Replacements in a minibinder against a RovC-like DNA-binding domain

The target was the DNA-binding domain-containing protein of the bacterial T6SS transcription factor RovC-like type.

Target sequence: MWRADVDARVLLVGARATTRLDATDIRRFDSRILPDADGEHVRFIAHGEIFRLDVVSGTVMSGPVHLTYLLAQDGRLAQQMDTIRRLEHRLAGTEPSAVERASRVIRSATALRARDARADGASLREIATELLEGGEWPGPGEYRKSAIRRLVAMGESLVRQGPLPILTW

Starting binder: MDFEEFLEFISELIDAFRFPKPDDDPEEYRELVEELRRELRRREEEGYGKFSGSLYQFLEEMVEELEENYRRR

Predicted complex (target, then binder):
Amino acid sequence: MWRADVDARVLLVGARATTRLDATDIRRFDSRILPDADGEHVRFIAHGEIFRLDVVSGTVMSGPVHLTYLLAQDGRLAQQMDTIRRLEHRLAGTEPSAVERASRVIRSATALRARDARADGASLREIATELLEGGEWPGPGEYRKSAIRRLVAMGESLVRQGPLPILTW
Amino acid sequence: MDFEEFLEFISELIDAFRFPKPDDDPEEYRELVEELRRELRRREEEGYGKFSGSLYQFLEEMVEELEENYRRR
Repeated sequence: MWRADVDARVLLVGARATTRLDATDIRRFDSRILPDADGEHVRFIAHGEIFRLDVVSGTVMSGPVHLTYLLAQDGRLAQQMDTIRRLEHRLAGTEPSAVERASRVIRSATALRARDARADGASLREIATELLEGGEWPGPGEYRKSAIRRLVAMGESLVRQGPLPILTW
Repeated sequence: MDFEEFLEFISELIDAFRFPKPDDDPEEYRELVEELRRELRRREEEGYGKFSGSLYQFLEEMVEELEENYRRR
């Protein structure tokens, strides 16, 4: 494994005790906490996803905490930031459902096809007819026209960014 | 191939990337990636629909990211 010397999915954090309502209480989750000389090694499951923290200052064992993420400008930063994004998403109590995932996949595929059609010279109306079912053109307040414009723009963005944002969502 | 099967394929790609199998079984992961690559080629040969060039290029890039993720293990 050419990048395997450090696991970028383990987050380095400080934990400061707090009574704020937006605090994180790791003990609410299915968790294992292993203290040692270097701090606390934490594994917990939040809404179906496993997370690992190395707590380098403070403790998560005494109650709710405010987490401070420690990041370095190295080759792992993008992956660490993605792990933080997923953790914050799970801590907020929102979990992508199978329905939400399918909806995002459908919209992304439709957006890429809309981008191709526009690049081939199709009008916005032709794109709506081919890729969307039903509805009158352009709809109330030009709603359908605006929707197709957004899909084409989304498709252009997907081409530029590549697949990683979807794979890590 | 119908649209629902296509969506299941993409969802499987996303799941494979986000929730890799525990216990670091690289042979199973590589076999999954190879199966997904074969399935992508099959679906491309069958055609999904009009205006699918960027879609298939995007899906190819997804499989490439899975292979790179495997190499990082």

Nothing here was measured; every structure and every effect on binding was predicted.

1. The I10R/I14T mutant was expected to bind far more weakly than the incumbent, then the starting design. In the binder's first helix, I10 had rested on target V105 and I14 on target I166. The mutant could not be placed reliably. Putting a charge and a hydroxyl against these nonpolar residues was a plausible cause, though neither replacement could be blamed alone.

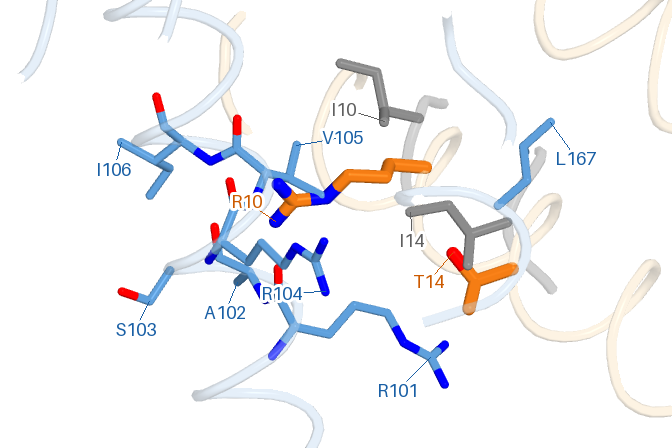
I10R and I14T near target R101, V105, I106 and L167, with old side chains gray, new ones orange and target residues blue. Throughout, dashed lines are the polar contacts of just the one model drawn; the discussion ignores those that don't recur across predictions.

2. Looked at R18F with G53P. Predicted call: little effect on binding, so the incumbent stayed. Binder R18 had touched target L167 while lying near the like-charged R101; F18 lay against L167 and T168. At the start of the third helix, P53 still touched target D116 but lacked glycine's backbone hydrogen bond to it. The binder shifted, and its K50 lost a backbone hydrogen bond to target R113. Gains and losses may have cancelled.

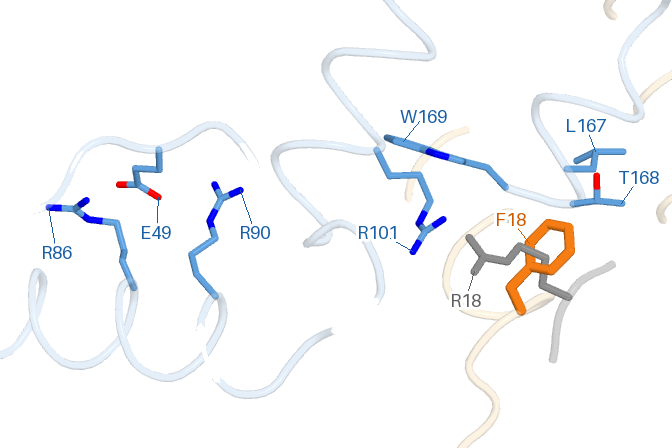
R18F near target R90, R101, L167 and T168.

3. I10T, I14V and F58Q together seemed, in the model, to diminish affinity greatly. Binder F58, in the third helix, had nestled among target L112, L158, G162, P163 and I166. Glutamine was probably a poor substitute in this nonpolar site, but both isoleucines also shrank, so the cause was not isolated. No dependable binding position emerged.

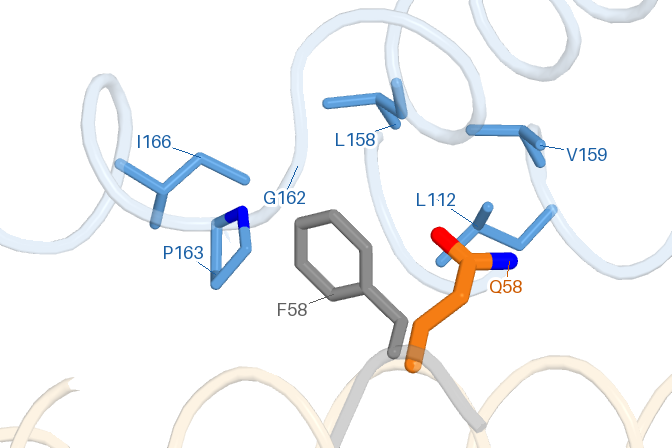
F58Q among target L112, L158, P163 and I166.

4. I10G on the binder: predicted binding roughly flat against the incumbent, which was retained. Glycine gave up the contact with target V105, while binder F6 picked up target A109. The I10 contact therefore looked dispensable, suggesting that mutants 1 and 3 had suffered from their other replacements or from a polar side chain here.

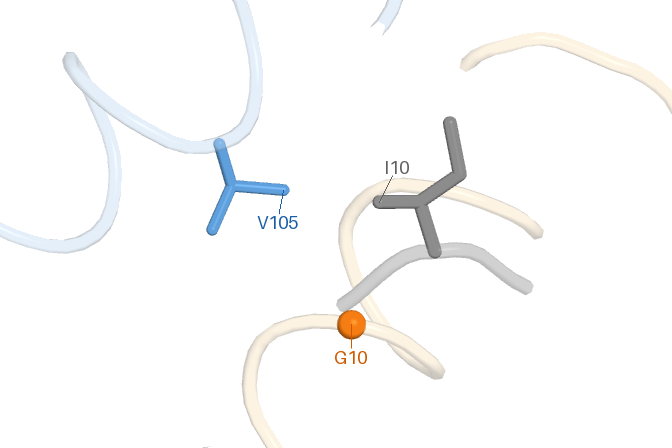
I10G beside target V105.

5. Predicted affinity annotation (F3M, R18K, S52R): a decline from the incumbent. Binder F3 had leaned on target I106, R18 on L167, and the loop residue S52 had only grazed R113 and D116. The mutant's placement was too uncertain to read new contacts. Losing the ring at position 3 or adding positive charge near target R113 might have contributed.

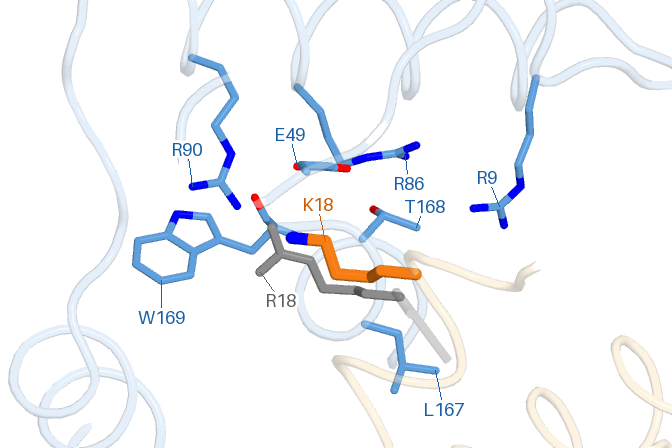
R18K near target R90, L167, T168 and W169.

6. The L55P mutant was assessed, and its modelled binding was much weaker than the incumbent's. Binder L55 had sat against A109, L112 and R113 on a target helix, and without it no credible complex formed. Proline probably removed that hydrophobic packing and may also have distorted the start of the binder's third helix.

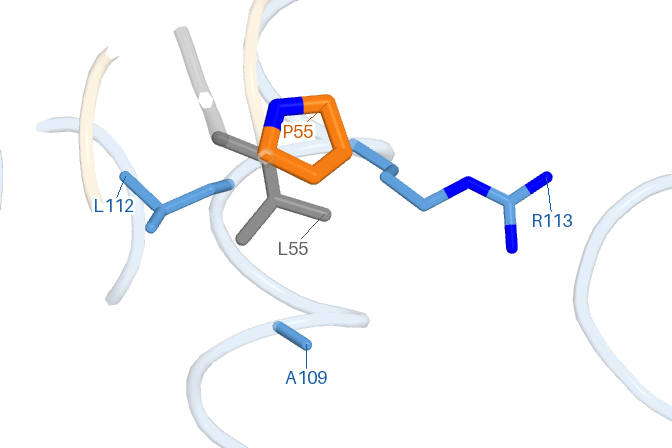
L55P against target A109, L112 and R113.

7. With S54R, M62Y and R73V, one would have expected far looser binding than the incumbent's. Binder S54 had touched target L112 and hydrogen-bonded to R115 and D116. M62 had covered target P163 and L167, while the terminal R73 hardly reached the target. The mutant found no settled position. Arginine may have been too large for the serine's site and repelled by R115, though tyrosine could also have crowded the nonpolar patch.

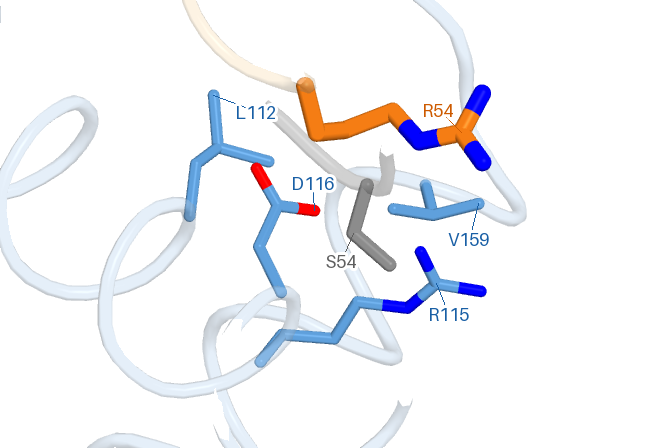
S54R near target L112, R115 and D116.

8. Looked at L7R, D15Q and S54P. Predicted call: sharply reduced binding. Binder L7 had packed against target V105 and I106, and D15 had formed a salt bridge with target R101. No trustworthy arrangement was obtained, and each replacement offered a possible reason: a charge on a nonpolar surface, a lost ion pair, and a proline without serine's hydroxyl or backbone NH.

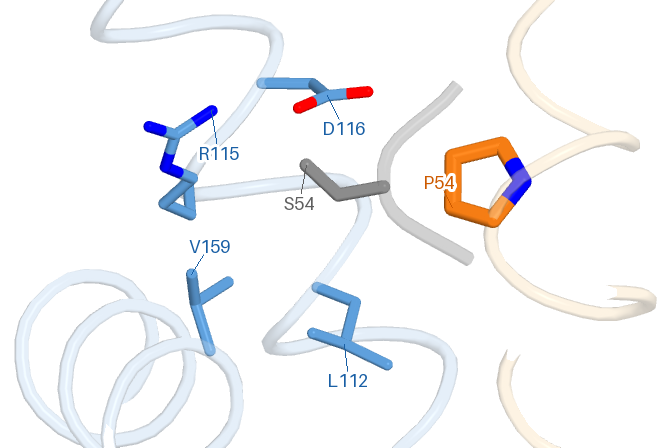
S54P near target L112, R115 and D116.

9. F3R, L55K and E65F appeared to cut predicted affinity severely. Binder F3 and L55 had both supplied hydrophobic contact to one target helix, and E65 had lain against target L167. The mutant did not dock convincingly. Two new positive charges facing the helix bearing target R113 were a likely liability. Together with mutant 6, this suggested that position 55 needed leucine-like packing.

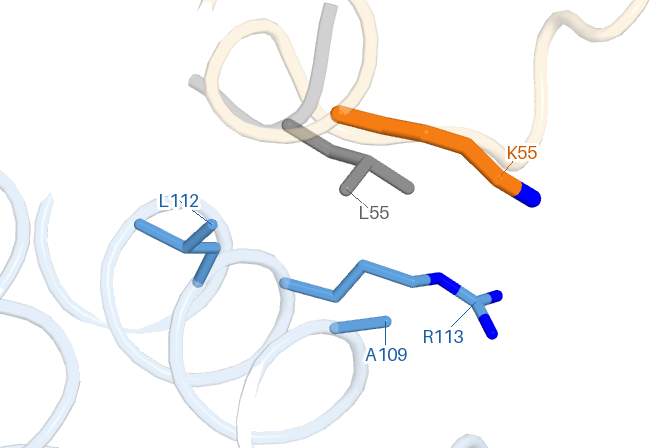
L55K against target A109, L112 and R113.

10. F17Y on the binder: computed binding up, and this mutant became the incumbent. In the first helix, F17 had touched target L164 and L167. Y17 kept L167 and reached target D30 in place of L164. As the binder shifted, its I14 gained target L167 and its R18 gained W169, while I10 left V105. The hydroxyl may have suited the polar border of this patch, although no hydrogen bond was identified.

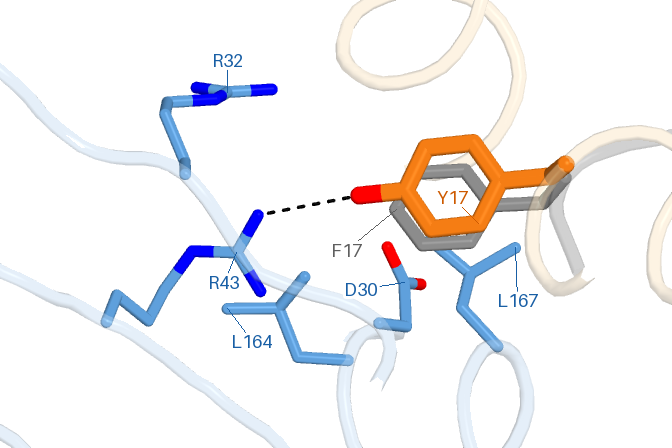
F17Y near target D30, L164 and L167.

11. Predicted affinity annotation (R30L, F51Y): an improvement over the incumbent, and both were carried forward. In the loop before the third helix, binder F51 had contacted target R113, A117 and E130. Y51 kept these and added D116 as the binder moved. Tyrosine plausibly suited such charged surroundings by combining a ring with a polar tip. Binder position 30, in the second helix, had no lasting target contact either way, but an indirect contribution could not be excluded.

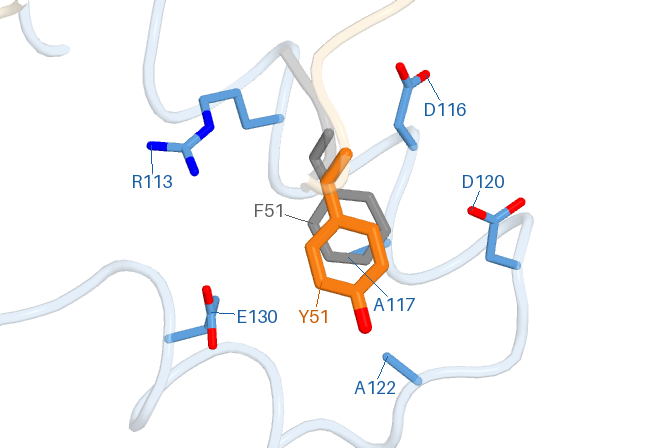
F51Y among target R113, D116, A117 and E130.

12. For the S11L/G53K mutant, calculated binding was weaker than the incumbent's. Binder S11 had touched target A102 and V105, whereas L11 touched R101 and A102. K53 preserved the backbone hydrogen bond to target D116. Binder L7 lost target A109, and K50 gained E130. The larger leucine may have disturbed the seating of the first helix, but these small changes did not clearly explain the decline.

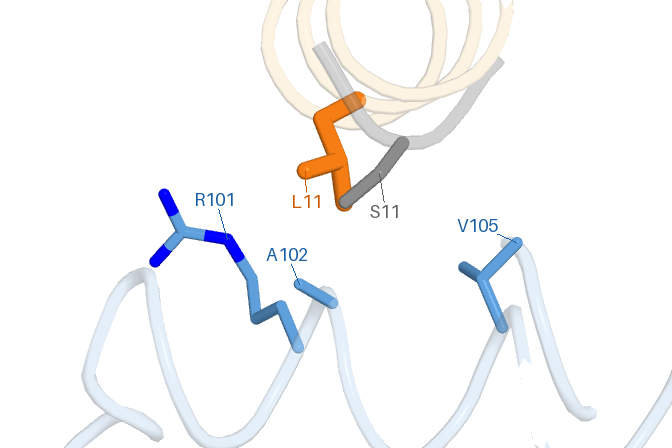
S11L near target R101, A102 and V105.

13. The mutant with E28A, S52T and E61Q was expected to bind more tightly, and it became the incumbent. Binder position 28 stayed away from the target, T52 only brushed target D116, and Q61 rested on P163 as E61 had. Elsewhere, binder F3 gained target A109, T110 and R113, while L7 lost A109 and S11 lost A102 and V105. Removing two negative charges or reseating F3 might have helped; the replaced residues' own contacts gave no explanation.

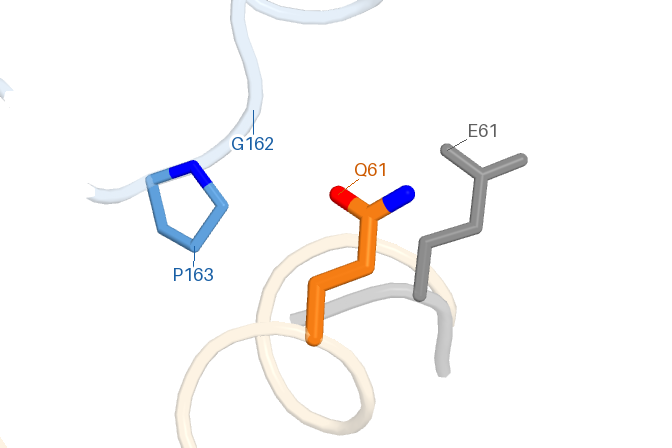
E61Q beside target G162 and P163.

14. Looked at R18N, E65L and N69R. Predicted call: reduced binding. In the incumbent, binder R18 had formed a salt bridge with target E95 and hydrogen bonds to the backbone of L167 and W169, despite lying near R90 and R101. N18 kept only the L167 bond and touched T168. L65 added target P163 and L164 to its L167 contact but lost E65's salt bridge with target R9. R69 lost a faint contact with target I50, and the shifted binder's F3 left A109, T110 and R113. The lost ion pairs may have outweighed the added packing.

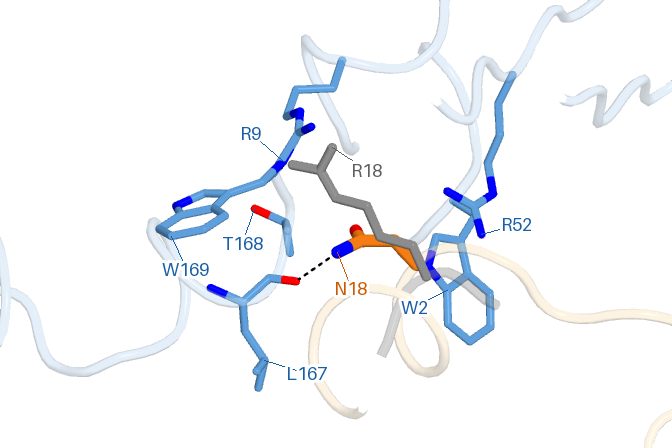
R18N near target L167, T168 and W169.

15. R18N and E65L without N69R seemed to lower modelled affinity far below the incumbent's. Both salt bridges again disappeared, with N18 bonded to the backbone of target L167 and L65 covering P163, L164 and L167. The binder shifted, its F3 losing target T110 and R113 and its S54 losing L112. The pair was thus unfavorable by itself, although the two shares remained unresolved. The contacts did not show why the decline had been milder with N69R.

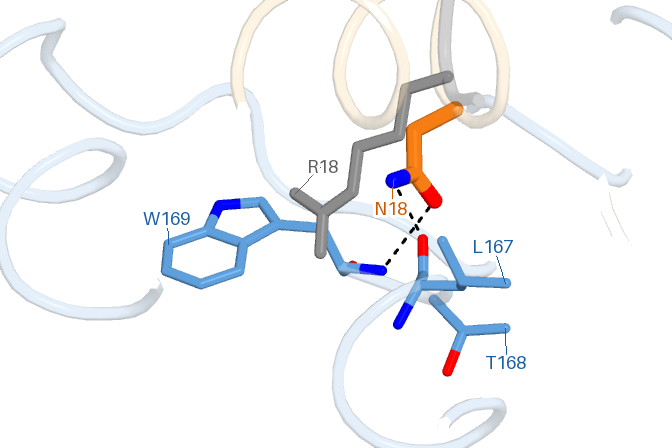
R18N beside target L167, T168 and W169.

The best design overall was mutant 13, carrying F17Y, E28A, R30L, F51Y, S52T and E61Q. It was predicted to bind far better than the starting design, with a confidently modelled interface.

Final binder: MDFEEFLEFISELIDAYRFPKPDDDPEAYLELVEELRRELRRREEEGYGKYTGSLYQFLEQMVEELEENYRRR

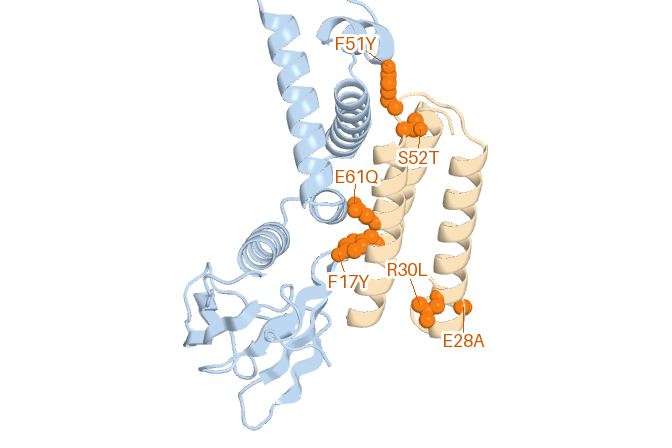
The final complex, with the target pale blue, the binder pale orange and side chains differing from the start as orange spheres.

The predictions favored a hydrophobic center: binder F3, L7 and L55 along the target helix from V105 to R113, and I14, F58 and M62 over the patch including L158, P163, I166 and L167. Only L55 among these was tested alone, while nearby I10 appeared dispensable. At the polar borders, they favored tyrosine at 17 and, less certainly, at 51.

The best design also kept a small hydrogen-bonding S54 at target D116, and salt bridges from binder D15, R18 and E65 to target R101, E95 and R9. The predictions argued against proline at 55 and against combining N18 with L65. From grouped replacements only, they also discouraged charged or polar side chains in the hydrophobic center and arginine or proline at 54.